A loop glutamate, met by a lysine and two aromatic rings of the binder, marks this site on a bacterial methylated-DNA--protein-cysteine methyltransferase. The binder is a 122-residue nanobody, numbered sequentially along the chain. All structures and outcomes here are computed from predicted interfaces rather than measured.

Target sequence: MTSIYTQNYQSPLGEIVIASDGTAITGLWLVGQRHFDIELEGCITDKDLPIFDEVSHWLDIYFTGNNPGEIPAVRMNGTPFQLEVWHILQTIPYGKLITYREVAELIAKKRGITKMSARAVGNAVGRNPVSILVPCHRVVGSDGKMTGYACGIERKVKLLKLENAL

Starting nanobody: QVQLVESGGGVVQAGGSLRLSCAASGSTDSIVIYAWYRQAPGNVRRLVAAILPSLGFTNYEDSVRGRFTISRDNAENTVSLQMNSLKPEDTAIYYCNVKQTDPDTGVWRGSWGQGTQVTVSS

Computed backbone of the complex, before any changes:
Amino acid sequence: MTSIYTQNYQSPLGEIVIASDGTAITGLWLVGQRHFDIELEGCITDKDLPIFDEVSHWLDIYFTGNNPGEIPAVRMNGTPFQLEVWHILQTIPYGKLITYREVAELIAKKRGITKMSARAVGNAVGRNPVSILVPCHRVVGSDGKMTGYACGIERKVKLLKLENAL
Amino acid sequence: QVQLVESGGGVVQAGGSLRLSCAASGSTDSIVIYAWYRQAPGNVRRLVAAILPSLGFTNYEDSVRGRFTISRDNAENTVSLQMNSLKPEDTAIYYCNVKQTDPDTGVWRGSWGQGTQVTVSS
């Protein structure tokens, strides 16, 4: 069993919990978000790790409204479909958006099928374990509607306004 | 591990063109994303363009959209950035980057080239 470490980060959107295996970020959650499902009692707190310093520095830049550049190392476990979706997210530049339909169309084309469910894409986007660093907030509805964000629509809008993407 | 070697940088007049190239060697079968970043003085490296070859999908920052084209040559294991209509604001060190998931550990991280200077004179 690999030890899991956590550290809290205070943000303008509220408290963030960051999780790491010691070398890579395994989770990032805004307190109160959906799918914030970590067993904190089994985790080691108050450990100074280089990866926590790296992500805190990244977040400091991000929350000043600046593009921090490349994210720290992350480890995400998921189904092959979830990982495919999360890799697409990592191509979305700071301040840019993509639609759930666009993601679904890309995957459908690769698989040689006529249609992929935008709802299935939405479910995979919502299960992203590393909020903000893996930019699920940059995925929006086709008609510009703000839908489907684990941290709530209000927080999603705040993140997008911070990036000047709206 | 992956080794990346950039080439094609140099000095060019505003309105001109350059083509950057990046040769990848080593553990290249697990690469998921090829990208170009750039770094202007006093700034962090920022994403310019990315290609996800398994989907044939490309993405660009707004300031280069319509002027730059990222492409990949699978046979030579290279990624290129065609830069047209260059502006003085494009002056930066350009870095090749690849992203891959380690199949044994699951860690997602990038590997970097040493960079190539692009200078656009007015």

The glutamate, target E70, initially contacts binder Y37, K99 and W112. CDR1 and CDR2 cover the helix bearing target H87, I88, Q90 and T91, while CDR3 runs alongside target V74. Below, residues belong to the binder unless assigned to the target.

## Round 1

Model output for V107→I + W108→I shows impaired binding to the target. In CDR3, residue 107 shifts from target A24 to R75. Replacing the indole at 108 adds contact with target M76 but gives up H87, Q90 and the backbone hydrogen bond to V74, losses that may explain the decline. The starting design remains the current lead.

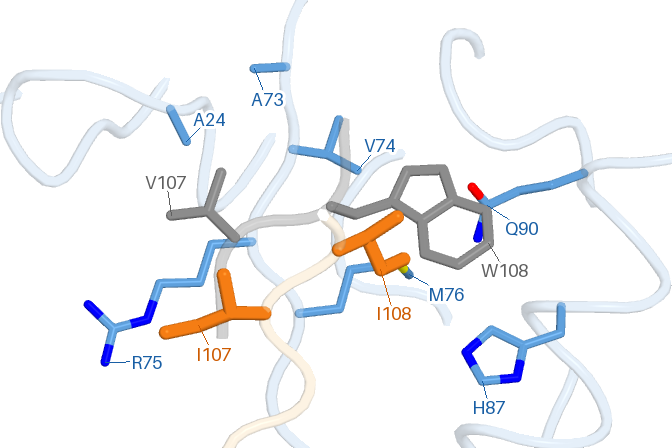
V107→I + W108→I near target A24, V74, R75 and H87, with old side chains gray, new ones orange and target residues blue. Throughout, dashed lines are the polar contacts of just the one model drawn; the text goes by what most predictions agree on, which may be fewer bonds.

## Round 2

As a variant of the current lead, N59→S + V107→Y + G110→H is predicted to be a far weaker binder. No reliable pose emerges. Serine may be too short to reproduce the hydrogen bond from N59 to the backbone of target T91, or the new rings may crowd CDR3.

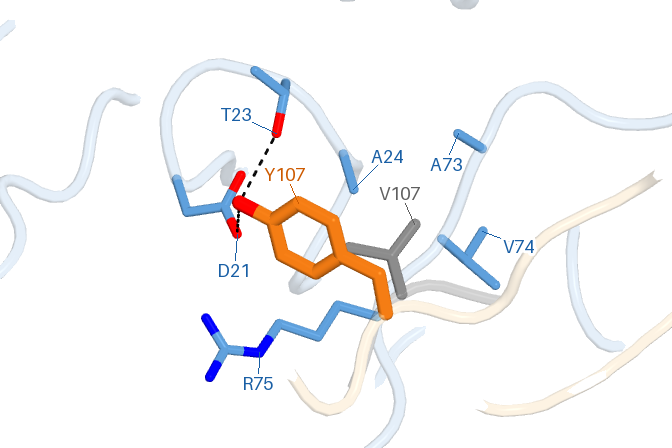
V107→Y beside target T23, A24 and R75.

## Round 3

With G56→D + D104→E in place, the binder outperforms the current lead in prediction, and both mutations are carried forward. Neither position, in CDR2 and CDR3 respectively, holds a lasting target contact before or after, so contacts do not explain the gain.

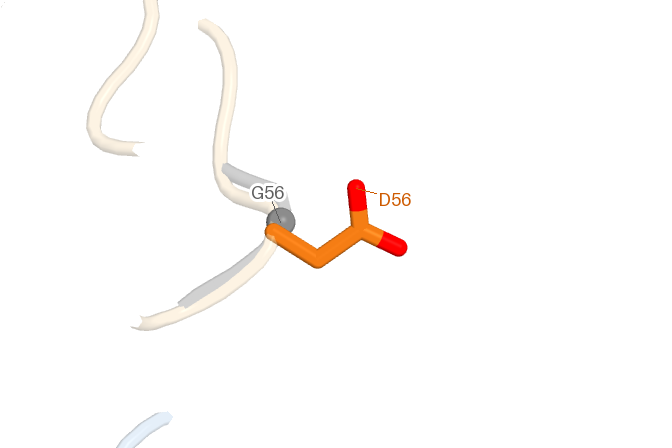
G56→D, with no target residue close enough to draw.

## Round 4

Relative to the current lead, T101→L + W108→I makes the modelled interaction much weaker. I108 keeps the backbone bond to target V74 but loses tryptophan's packing against target V74, H87 and Q90 and its hydrogen bond to Q90. Residue 101 stays off the target, although an indirect effect of leucine is possible.

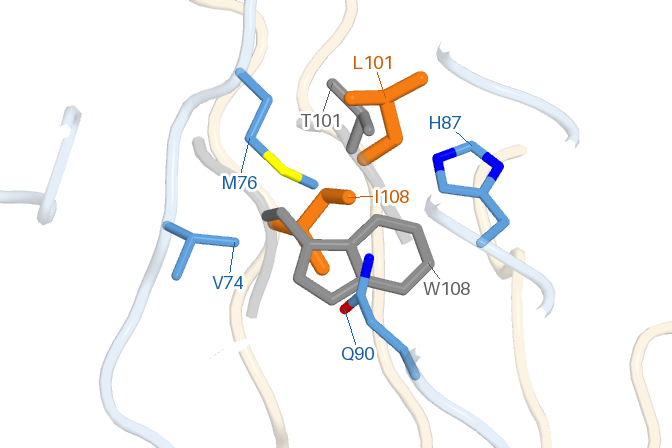
T101→L + W108→I with target V74, M76, H87 and Q90.

## Round 5

Within the binder, S54→A + K99→I + G106→N sharply decreases predicted affinity. N106 gains hydrogen bonds to target M76 and N77, but residue 54 loses its bond to target K110, and I99 cannot form lysine's salt bridge with target E70. The losses appear to outweigh the gains.

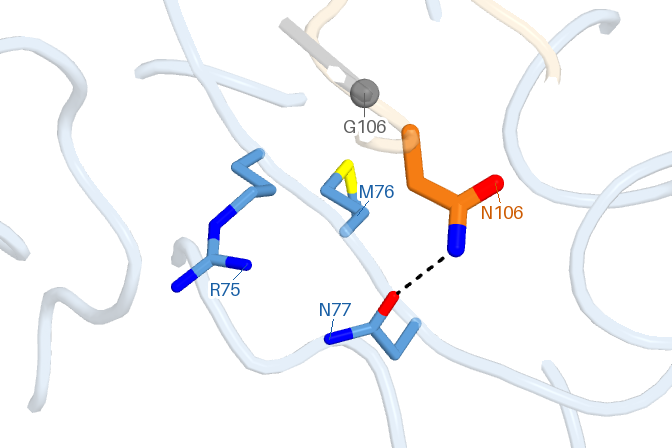
G106→N beside target R75, M76 and N77.

## Round 6

For A50→S + F57→I, the model reports severely impaired binding. In CDR2, polar S50 scarcely reaches target T91, against which alanine packs. Residue 57 trades target I98 for I88 while keeping L106, and L52 loses its own contact with target I88. Framework packing on target N67 and P68 also lapses.

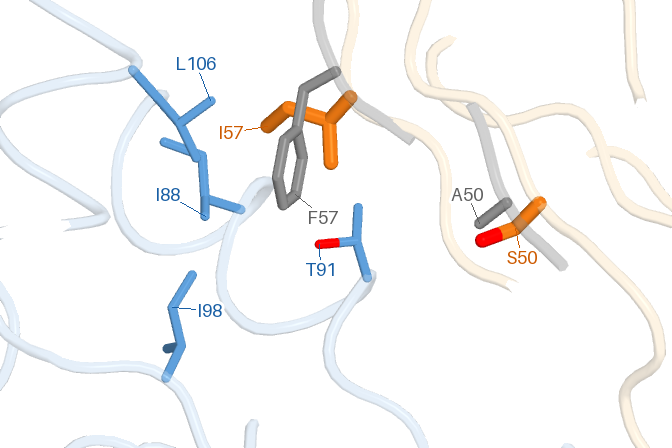
A50→S + F57→I with target I88, T91, I98 and L106.

## Round 7

The F57→I + K99→L variant is predicted to bind about as well as the current lead, which is retained. I57 repacks as in round 6, casting suspicion on A50→S there. L99 forfeits the salt bridge to target E70, perhaps offset by new hydrogen bonds from N59 to target T91 and from G106 to target M76.

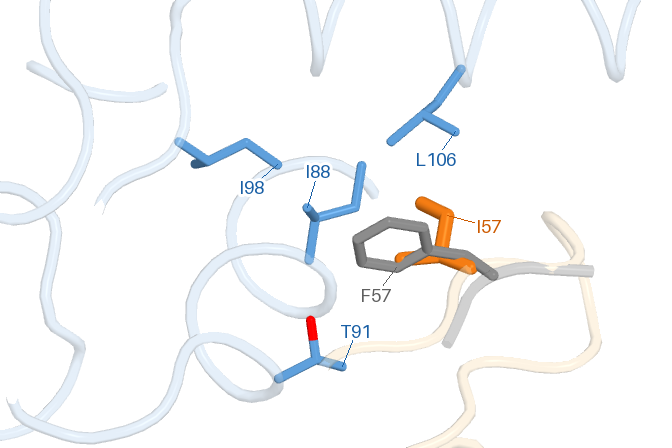
F57→I among target I88, T91, I98 and L106.

## Round 8

With T105→M + W108→F in place, the modelled binder falls far short of the current lead. Residue 105 still only grazes target R75. Phenylalanine preserves tryptophan's packing partners but lacks a ring NH, and the hydrogen bond to target Q90 disappears, as does I33's contact there. These modest changes only partly explain the drop.

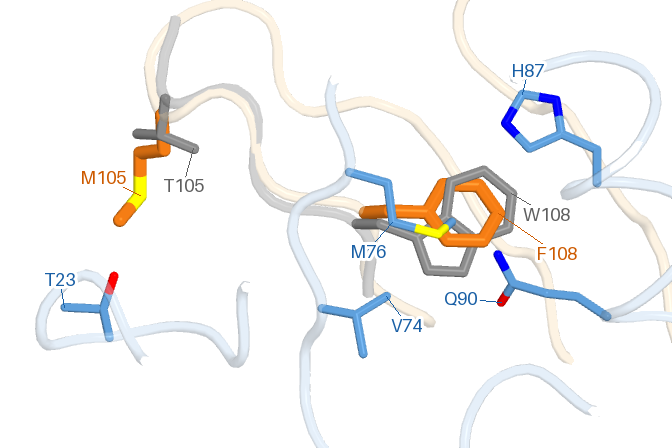
T105→M + W108→F with target V74, H87 and Q90.

## Round 9

Compared with the current lead, L52→E + T105→R + G110→H makes the predicted interaction far weaker, and the binder cannot be placed with confidence. L52 ordinarily rests on target H87, I88 and T91, where a carboxylate would plausibly be costly to bury, though the other mutations may contribute.

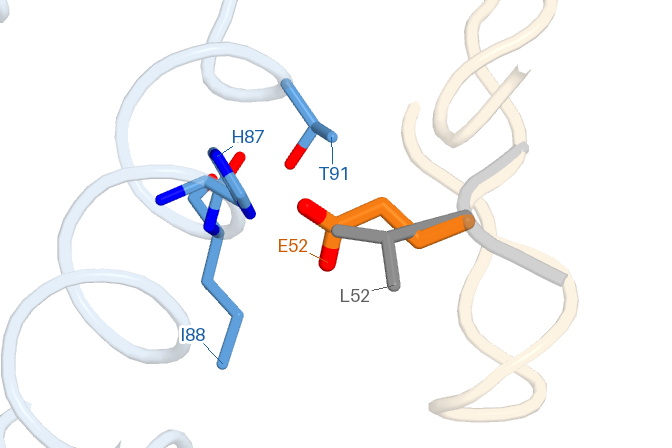
L52→E laid onto the earlier design's pose, beside target H87, I88 and T91.

## Round 10

The I33→F + R109→A change greatly decreases computed affinity and leaves the pose uncertain. I33 in CDR1 fits against target Q90 and T91, whereas R109 merely brushes target A73. Crowding by the phenyl ring is therefore one reasonable suspect.

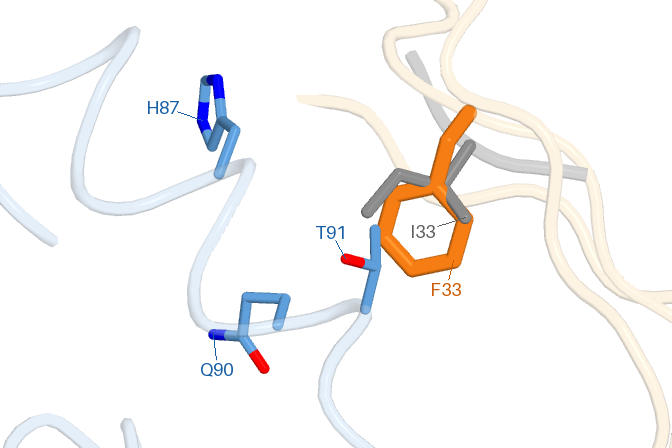
I33→F near target H87, Q90 and T91.

## Round 11

Model output for D56→G + K99→R + E104→D indicates impaired binding. Arginine maintains the salt bridge with target E70, and the other two positions remain out of contact. Those two mutations undo round 3, which could account for the decline without any penalty from arginine.

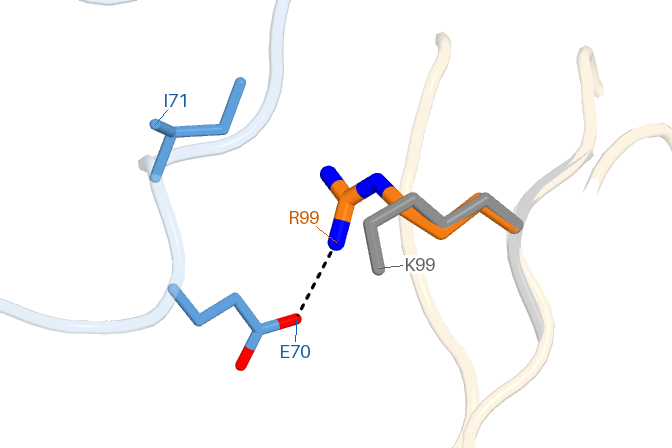
K99→R beside target E70 and I71.

## Round 12

As a variant of the current lead, V32→Y + K99→I is expected to bind much more weakly. Y32 adds a hydrogen bond to target H87, but neighbouring I33 loses target Q90 and T91, and the salt bridge to target E70 goes. Since round 7 tolerates losing that bridge, disturbed CDR1 packing may matter more.

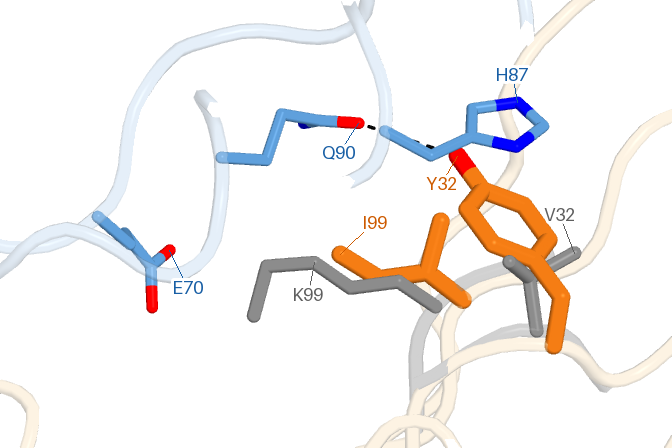
V32→Y + K99→I with target E70, H87 and Q90.

## Round 13

Carrying V32→I + T101→L + R109→A, the binder substantially underperforms the current lead in the model. I32 still packs against target H87, L101 makes no stable contact, and A109 loses a marginal one with target A73. V44 also leaves target P68. These shifts say little about so large a drop, though T101→L is shared with round 4.

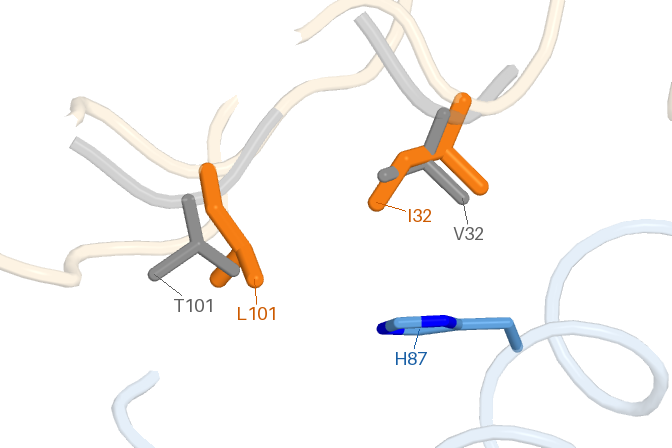
V32→I + T101→L near target H87.

## Round 14

Relative to the current lead, L52→N + V107→I makes the computed interaction far weaker. I107 retains valine's contact with target A24, whereas polar N52 lets go of target H87, I88 and T91. Lost hydrophobic cover on the helix is the likelier cause.

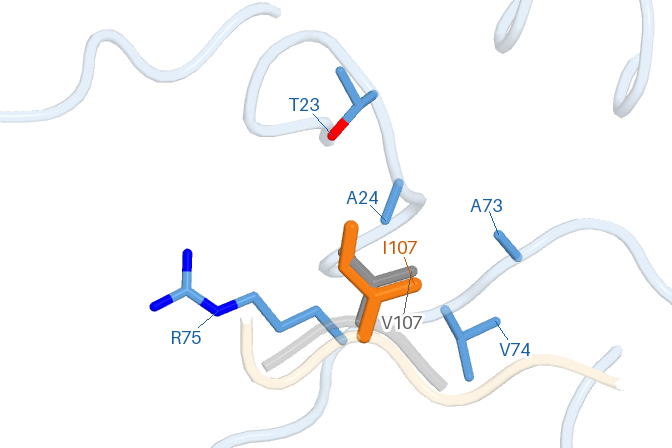
V107→I beside target T23, A24 and R75.

## Round 15

Within the binder, S30→T + V32→I + W108→I increases predicted affinity, and this variant becomes the current lead. Residue 30 stays clear of the target, and I32 remains on target H87. I108 gives up target H87 and Q90 but packs against V74 and M76, keeping its backbone bond to V74.

New hydrogen bonds join N59, N97 and G106 to target T91, E70 and M76 respectively, while D62 loses its salt bridge to target K96. Given rounds 1 and 4, the value of I108 seems to depend on its accompanying mutations; only here does it keep both packing and backbone pairing.

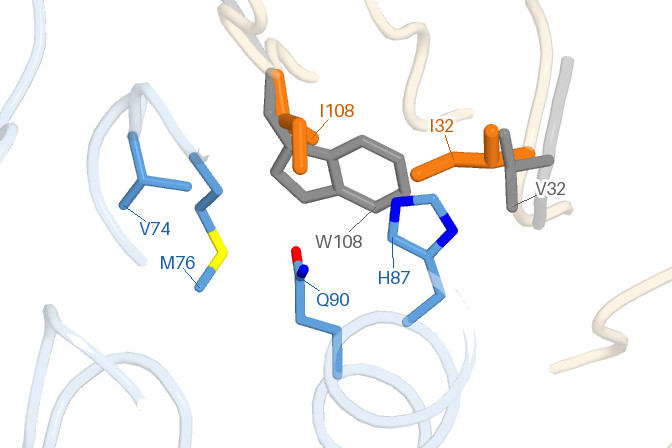
V32→I + W108→I with target V74, M76, H87 and Q90.

## Round 16

For A50→W + G106→K, the model gives greatly impaired binding and no dependable pose. An indole probably cannot fit where alanine's methyl meets target T91. Replacing flexible G106 might also disturb its backbone bond with target M76.

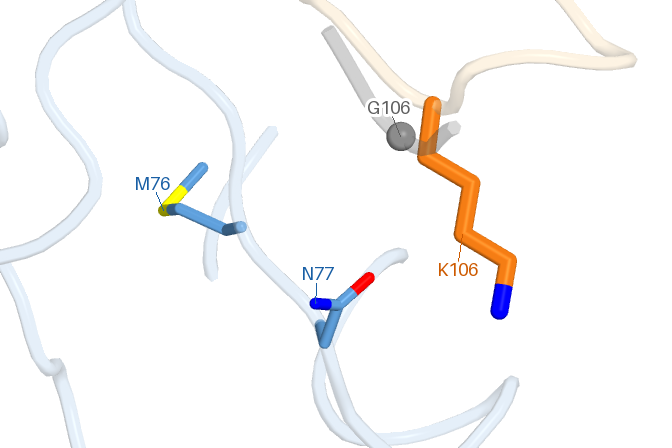
G106→K beside target M76 and N77.

## Round 17

The L52→G + F57→W variant is predicted to be a much weaker binder than the current lead. Its placement is unresolved, but glycine removes the side chain covering target H87 and I88, and tryptophan may overfill the space beside target I88 and L106.

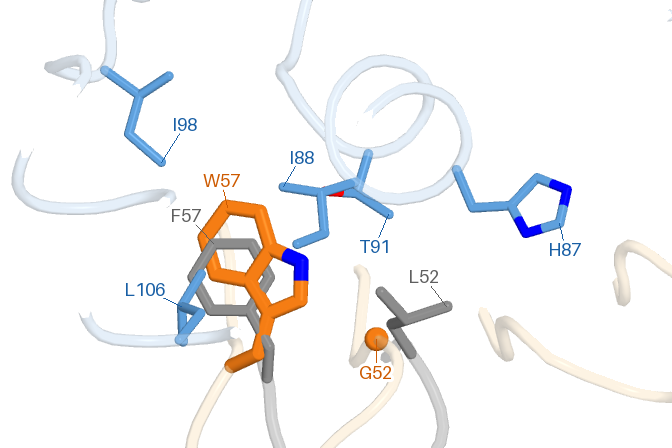
L52→G + F57→W with target H87, I88, T91 and L106.

## Round 18

With P53→V + T101→K in place, the binder is predicted to outperform the current lead, and both mutations are kept. Residue 53 remains out of contact, while K101 just reaches target L83 and H87. T105 loses its hydrogen bond to target R75, and G106 and I108 lose their contacts with target M76. The contacts offer no clear reason for the improvement.

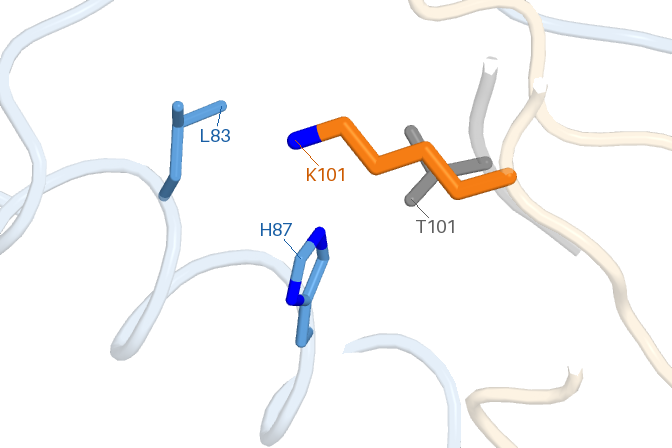
T101→K near target L83 and H87.

## Final design and site preferences

The round 18 design is the best overall, with predicted binding far better than at the start. It carries S30→T + V32→I + P53→V + G56→D + T101→K + D104→E + W108→I.

Final nanobody: QVQLVESGGGVVQAGGSLRLSCAASGSTDTIIIYAWYRQAPGNVRRLVAAILVSLDFTNYEDSVRGRFTISRDNAENTVSLQMNSLKPEDTAIYYCNVKQKDPETGVIRGSWGQGTQVTVSS

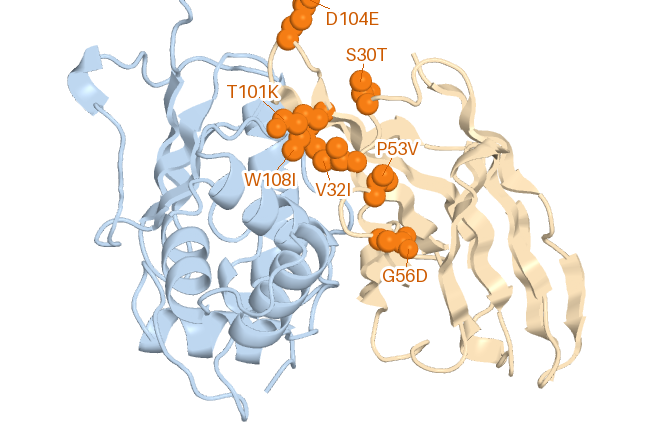
The final complex, with the target pale blue, the binder pale orange and side chains that differ from the start as orange spheres.

The predictions favor closely fitted nonpolar side chains over target H87, I88, Q90 and T91: aliphatic residues at binder positions 32 and 33, alanine at 50, leucine at 52, and phenylalanine or possibly isoleucine at 57. N59 adds hydrogen bonds to target T91. Y37, N97, K99 and W112 surround target E70, although the salt bridge from K99 appears dispensable in at least one combination. Position 108 suits a hydrophobic residue that both packs against target V74 and pairs with its backbone.

The same predictions argue against polar residues or glycine at 52, aromatic rings at 32, 33 or 50, serine at 50 and leucine at 101. Each of these appears only alongside other mutations, so its individual cost remains an inference.